An antibody Fv against a Lysinibacillus acyl carrier protein

A lone lysine sits on a loop at the edge of an otherwise largely hydrophobic site on this acyl carrier protein from Lysinibacillus. All structures and binding effects described here come from modelling and are not experimental results.

Target sequence: MDNNIYEKILNILQEIRPDINFTSSEGLISNEILDSFDVITIISLIMEEFLIKIDVDDITPEYFDSVTNIVTLVQKNINHG

Starting Fv: VH: QVQLVQSGAEVKKPGASVKVSCKASGYTFTLYDISWVRQAPGQGLEWMGWIDPDDGETSYNQKLQGRVTMTTDTSTSTAYMELRSLRSDDTAVYYCARLPFHRSSPEMYWGQGTLVTVSS VL: DIVMTQSPDSLAVSLGERATINCKSSQSLLFENFKLNYLTWYQQKPGQPPKLLIYWASFRASGVPDRFSGSGSGTDFTLTISSLQAEDVAVYYCQSYLNSKLTFGQGTKLEIK

Backbone model:
Amino acid sequence: MDNNIYEKILNILQEIRPDINFTSSEGLISNEILDSFDVITIISLIMEEFLIKIDVDDITPEYFDSVTNIVTLVQKNINHG
Amino acid sequence: QVQLVQSGAEVKKPGASVKVSCKASGYTFTLYDISWVRQAPGQGLEWMGWIDPDDGETSYNQKLQGRVTMTTDTSTSTAYMELRSLRSDDTAVYYCARLPFHRSSPEMYWGQGTLVTVSS
Amino acid sequence: DIVMTQSPDSLAVSLGERATINCKSSQSLLFENFKLNYLTWYQQKPGQPPKLLIYWASFRASGVPDRFSGSGSGTDFTLTISSLQAEDVAVYYCQSYLNSKLTFGQGTKLEIK
Repeated sequence: MDNNIYEKILNILQEIRPDINFTSSEGLISNEILDSFDVITIISLIMEEFLIKIDVDDITPEYFDSVTNIVTLVQKNINHG
Repeated sequence: QVQLVQSGAEVKKPGASVKVSCKASGYTFTLYDISWVRQAPGQGLEWMGWIDPDDGETSYNQKLQGRVTMTTDTSTSTAYMELRSLRSDDTAVYYCARLPFHRSSPEMYWGQGTLVTVSS
Repeated sequence: DIVMTQSPDSLAVSLGERATINCKSSQSLLFENFKLNYLTWYQQKPGQPPKLLIYWASFRASGVPDRFSGSGSGTDFTLTISSLQAEDVAVYYCQSYLNSKLTFGQGTKLEIK
């Protein structure tokens, strides 16, 4: 079993924004559902949860536009660590 | 709790070298860069450089004219800063600090400082 | 090289009044992604290491009182203390990180009038 990366990310997102149903939401950035403060907070929690570094150059609207894209960002940084 | 504990005060003569240590605890040492900053008496903060403990990459303030070397020992979670060819204007408090940006968390934590006095 | 210039060099403000400290960067600190500005504010009291106040120009660090706020974008930034308290007497520094280099402003000394 892949270490439940998706579930951990979903839990982080739900803790930060319990008003959003992330299982059915898309366009988190493009539809302005998340703001820049949310993004910085999510990054901090992800780095601590997965013990990974995230470069500022990877903090992009595309990576944060869906839960799936956030999972991709995390997997990229785990595999390069 | 994140903590950076530095080695004790030193008195040196001009032309000597000093090596200050910075022991980190309370976090994963390799996830965050360590910066070194100094402050001469009554003066502002001067950045000296940073080191990435994960791969040893460094960036130095060019004004130090290649006199500084930064290293880490990941087995002891300790960063080191060595300043060579000391001059009297190198008298300062030397700080290590965990960087808050682009390689790591937005939070920055500072060591307690190490006074280095250079006197003839 | 980036030059970080603070104004004023020193400032005296009455208790409960607003204090405003400005910081100007010689180069833009704006990251187009999310309109983030990598500009950091520190507070330093005598005999102590600097303390983080504001990061990304406008976000308060954990434990920093609401009276502290940061604003600005690009090259011009402001630290505001909305109602000065006695414990806010300190030197304040802005700091940038660009091209793998950290640069501090010269500092602004804040005193009670």

Residues are numbered sequentially along each chain, without an antibody numbering scheme. At the start, heavy D33 and D52 form salt bridges with that lysine, target K53, while light CDR-L1 and CDR-L2 cover nonpolar surface around target I40 and I59. Each step mutates the parent sequence, meaning the best design so far, and is compared with it.

The first step combines heavy L31->S and D33->G, and is predicted to weaken binding greatly. In these CDR-H1 positions, the leucine rests against target L51 and the aspartate pairs with target K53. The variant cannot be placed reliably, and losing either the hydrophobic contact or the charge could be responsible.

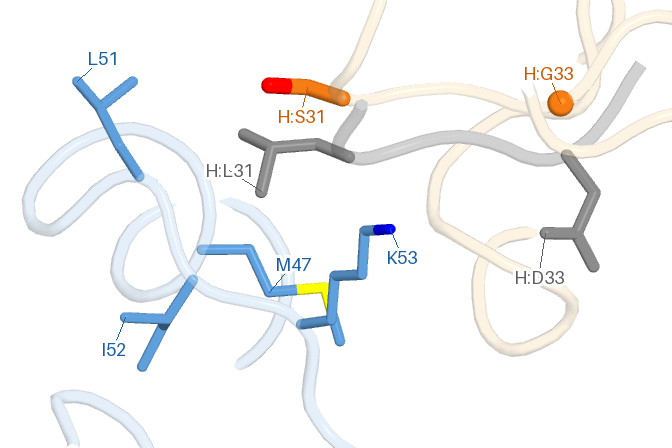
Heavy L31->S and D33->G near target L51 and K53, with old side chains in gray, new ones in orange and target residues in blue. These views use one predicted model apiece and draw its polar contacts as dashes; the text follows the consensus of the predictions, so the two can differ.

With light F34->R, the modelled interaction gets much weaker. This CDR-L1 phenylalanine nestles among target I29, V39, I59, T60, P61 and F64, and no dependable pose emerges without it. Burying a charge in such nonpolar surroundings is probably costly.

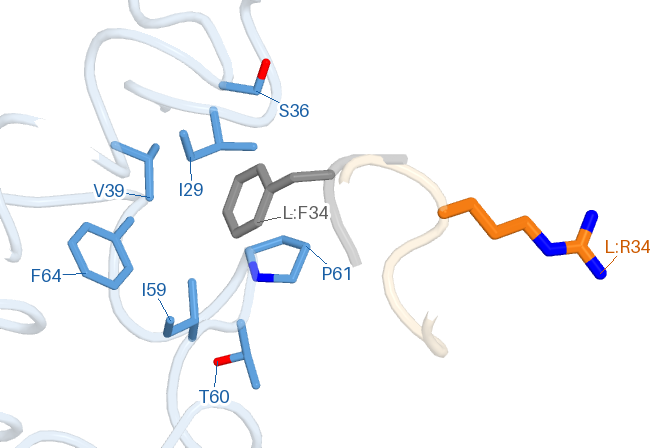
Light F34->R, overlaid on the parent pose, among target I29, V39, I59, P61 and F64.

Heavy D33->W together with R103->D scores below the parent sequence. The tryptophan removes a charge partner of target K53, whereas R103, in CDR-H3, has no lasting contact to lose. That makes position 33 the likelier cause, though the pose is uncertain and the mutations are not separated.

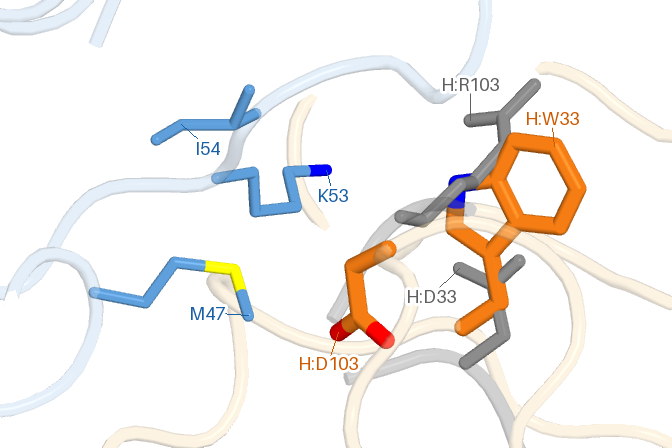
Heavy D33->W and R103->D near target M47, K53 and I54.

Next come heavy H102->W and light N33->Y, which leave the Fv less likely to bind, by the model. The histidine lies against target V56, and the asparagine touches target P61 and hydrogen bonds to the backbone of target I59. Larger rings may not fit here, but no trustworthy pose is available to show it.

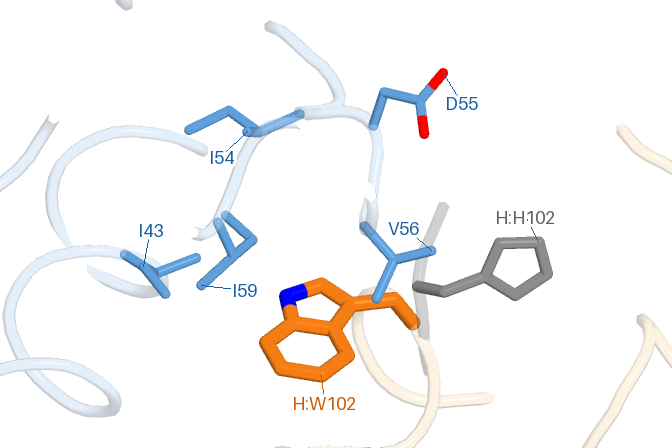
Heavy H102->W near target I43, V56 and I59.

The pair heavy T30->E and R103->W comes out ahead in the prediction and becomes the parent sequence. Where the arginine finds no steady partner, the tryptophan meets target I40, I43, M47, D55, V56 and I59 and hydrogen bonds to the backbone of target I54. Heavy F101 and S104 also reach target L51 and S44, respectively, although both salt bridges to target K53 drop out. Heavy T30 only grazes that lysine and E30 holds no contact, so the ring covering hydrophobic surface is the plausible, but not isolated, source of the gain.

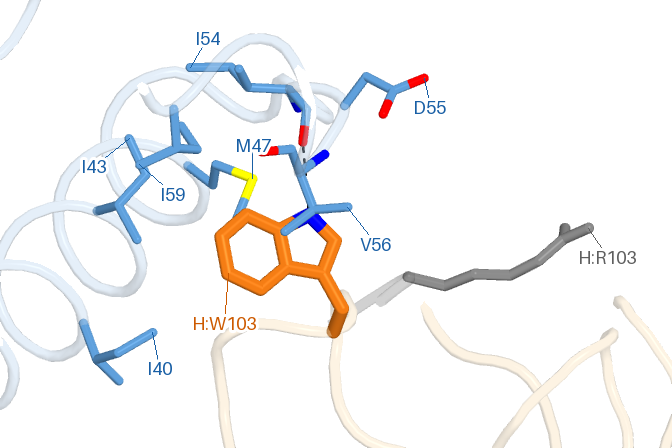
Heavy R103->W among target I40, I43, M47, V56 and I59, with the old binder overlaid on the new pose.

Light Y38->F leaves predicted binding about the same and is not kept. The tyrosine has no stable contact, and the phenylalanine just brushes target V56. Light F31 and F34 pick up contacts while heavy W103 loses target I43, so the hydroxyl seems to matter little.

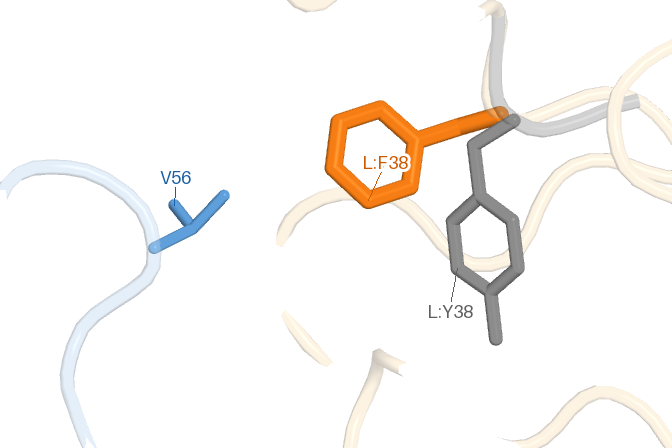
Light Y38->F beside target V56.

Heavy H102->R scores level with the parent sequence, which stays in place. The histidine now lies against target M47 and K53, and the arginine gives up both. Other CDR-H3 packing is lost too, perhaps offset by polar contacts from heavy E30 and D52 to target K53 and from heavy Y32 to target E48.

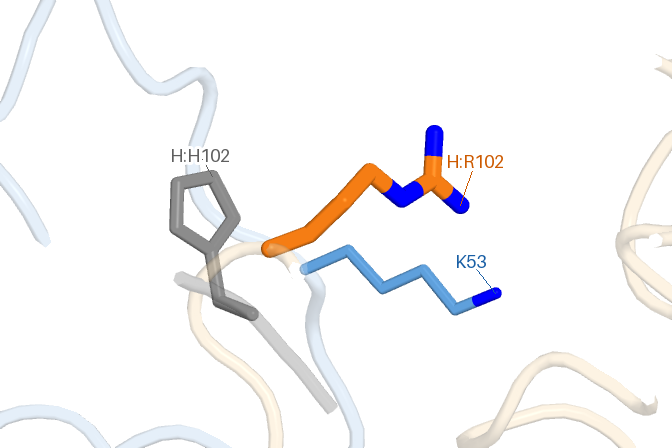
Heavy H102->R near target K53, with the old binder overlaid on the new pose.

Mutating heavy F101->L and M108->D is predicted to strengthen binding, and both are carried forward. Neither new CDR-H3 residue holds a target contact, even though F101 lies against target M47, L51, I52 and K53. Heavy H102 and W103 also shed some packing. Meanwhile, heavy Y32 hydrogen bonds to target E48, heavy D52 pairs with target K53 again, and light F31 reaches target I59. The benefit may be indirect, through how the loop sits.

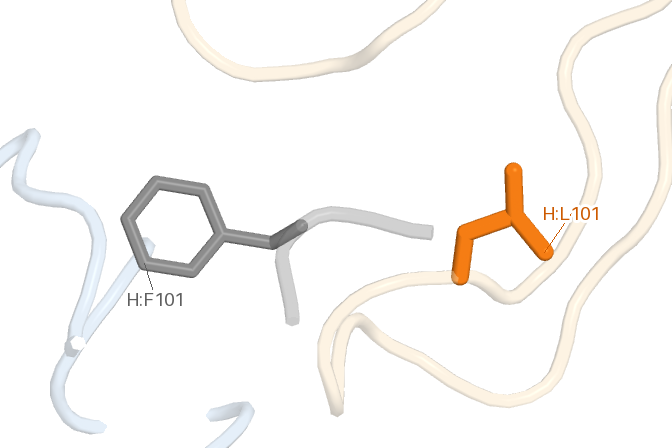
Heavy F101->L, with the old binder overlaid on the new pose and no target residue close enough to draw.

Light F34->R with light F59->L falls far behind in the prediction. The first ring fills the hydrophobic patch by target V39 and P61, and the second, in CDR-L2, covers target F37 and I40. No credible pose remains. The arginine does comparable harm alone, so little can be inferred about the leucine.

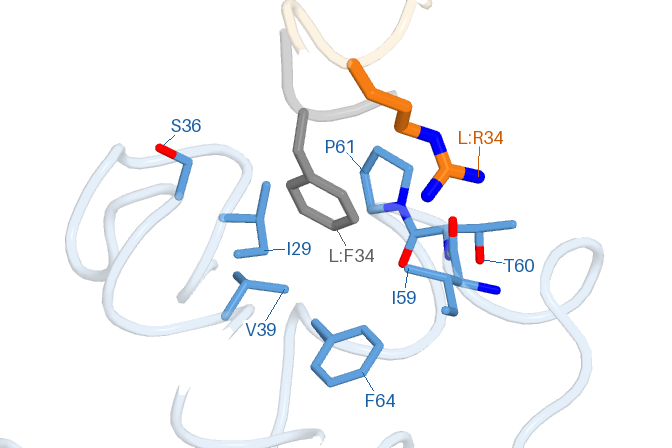
Light F34->R, overlaid on the parent pose, near target I29, V39, I59 and P61.

Restoring the starting residues with heavy E30->T and W103->R makes the modelled interaction far weaker. In this parent, E30 makes a backbone hydrogen bond with target K53, and W103 sits against target I40, I43 and I59. The variant has no settled pose. Arginine is presumably a poor match for those isoleucines, though both positions again change together.

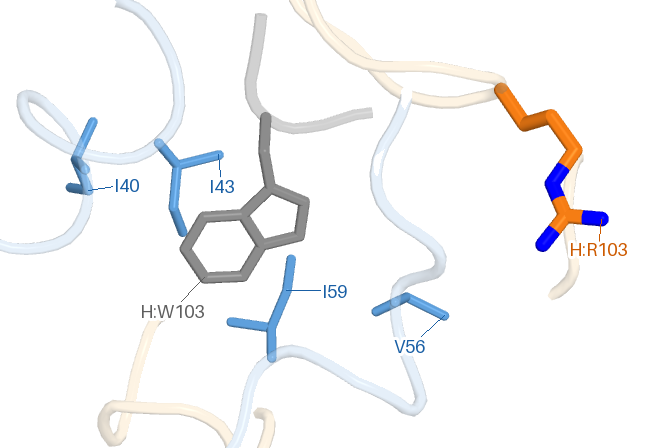
Heavy W103->R, overlaid on the parent pose, near target I40, I43, V56 and I59.

Heavy S104->A scores far below the parent sequence. The serine only skims target S44 and M47, yet with alanine the Fv shifts. Heavy Y32 loses its hydrogen bond to target E48, and heavy W103 and light F59 both leave target I40. The hydroxyl may help hold CDR-H3 in shape.

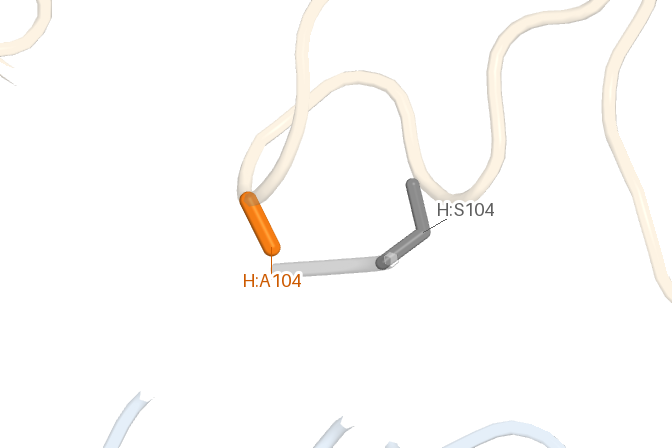
Heavy S104->A, with the old binder overlaid on the new pose and no target residue close enough to draw.

After light L102->W, in CDR-L3, the Fv is much less likely to bind, by the model. Neither side chain steadily touches the target, and heavy W103 even gains target V56. The contacts do not explain this result.

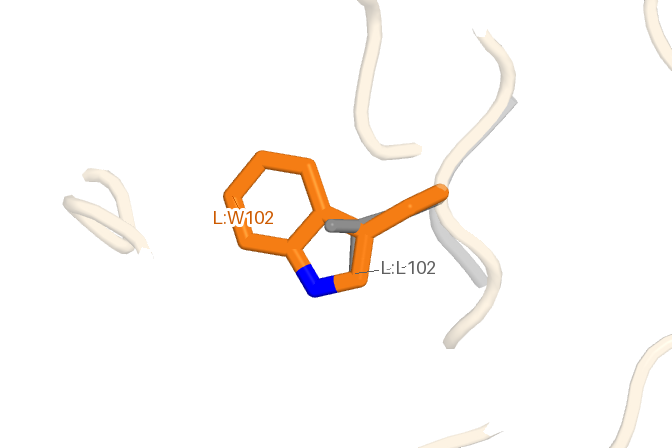
Light L102->W, with no target residue close enough to draw.

Heavy S104->I plus S105->T is predicted to weaken binding sharply. The serines lightly touch target S44, with S104 also near target M47 and S105 near target E48. Afterwards the pose moves, the isoleucine only grazes target I43, and the threonine has no steady partner. Since alanine also fares poorly at 104, the loss of serine may matter more than added bulk.

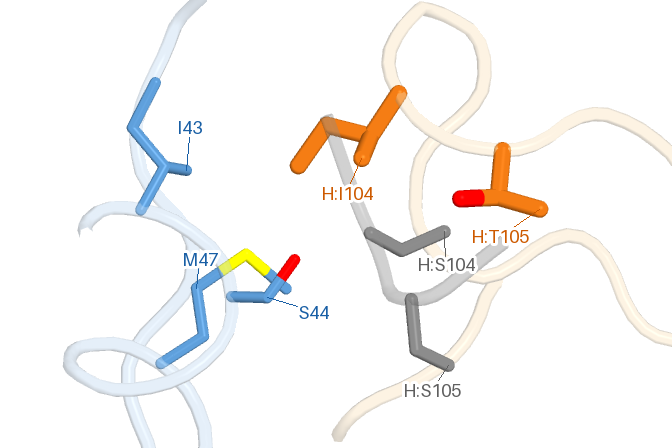
Heavy S104->I and S105->T near target I43, S44 and M47, with the old binder overlaid on the new pose.

Heavy D52->R and light L36->K together come out far behind in the prediction. The first puts a positive charge where an aspartate pairs with target K53, and the second puts one where leucine meets target S36 and I40. The Fv cannot be placed with confidence, and either mismatch could account for that.

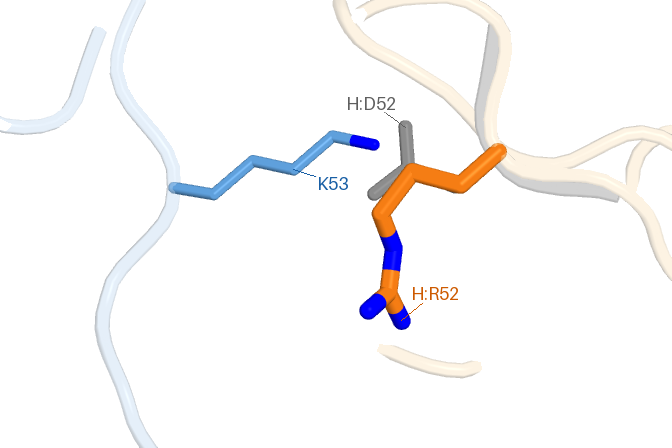
Heavy D52->R, overlaid on the parent pose, beside target K53.

With heavy D54->R, the modelled interaction gets stronger, and this variant becomes the parent sequence. The CDR-H2 aspartate makes only glancing contact with target K53, whereas the arginine hydrogen bonds to the backbone of target L51. Its length and donor groups probably let it reach a carbonyl that aspartate cannot use.

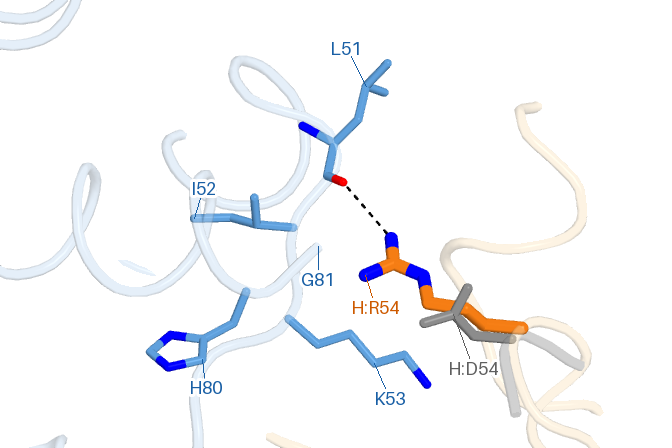
Heavy D54->R near target L51, I52 and K53.

Heavy L31->W with light F59->W scores far below the parent sequence. Each tryptophan keeps the old contacts, heavy W31 adding target I52 and light W59 adding target S36. Heavy L101 and W103 gain contacts too, but heavy W103 and light Y55 lose target I40, and heavy Y32 loses its bond to target E48. Extra bulk at the edges may unseat the centre.

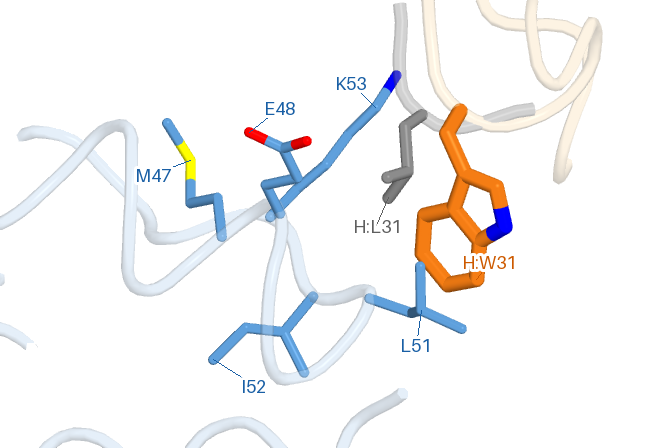
Heavy L31->W near target M47, E48, L51, I52 and K53.

The best design overall carries heavy T30->E, D54->R, F101->L, R103->W and M108->D, with the light chain unchanged. It is predicted to bind far better than the start, with a confidently modelled interface in which heavy D33 and D52 both pair with target K53.

Final Fv: VH: QVQLVQSGAEVKKPGASVKVSCKASGYTFELYDISWVRQAPGQGLEWMGWIDPRDGETSYNQKLQGRVTMTTDTSTSTAYMELRSLRSDDTAVYYCARLPLHWSSPEDYWGQGTLVTVSS VL: DIVMTQSPDSLAVSLGERATINCKSSQSLLFENFKLNYLTWYQQKPGQPPKLLIYWASFRASGVPDRFSGSGSGTDFTLTISSLQAEDVAVYYCQSYLNSKLTFGQGTKLEIK

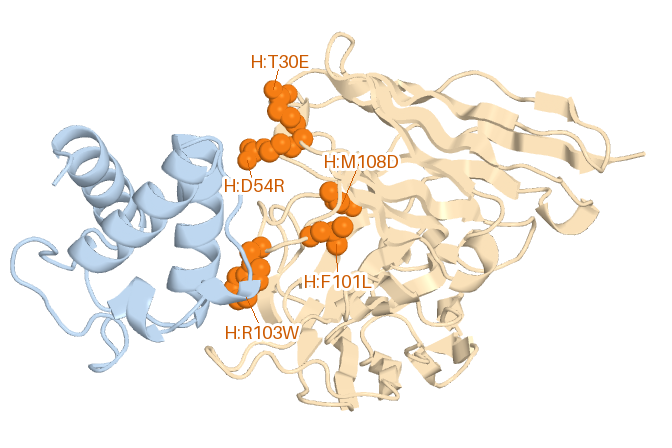
The final complex, with the target in pale blue, the binder in pale orange and side chains that differ from the start as orange spheres.

For this target, the predictions favor aromatic side chains over its hydrophobic surface: phenylalanine at light 34 by target V39, I59 and P61, and tryptophan at heavy 103 against target I40, I43 and I59. Light L36, Y55, W56 and F59 complete the cover of target I40. At the polar edge, they favor aspartates at heavy 33 and 52 for target K53, tyrosine at heavy 32 for target E48, and arginine at heavy 54 for the backbone of target L51. Support for the aspartates and heavy W103 comes from contacts and paired mutations only.

The predictions argue against positive charge on the hydrophobic patch, replacing heavy S104, placing tryptophan at light 102, and enlarging heavy 31 and light 59 together. Added contacts appear to be of little use when the established ones around target I40 and E48 are lost.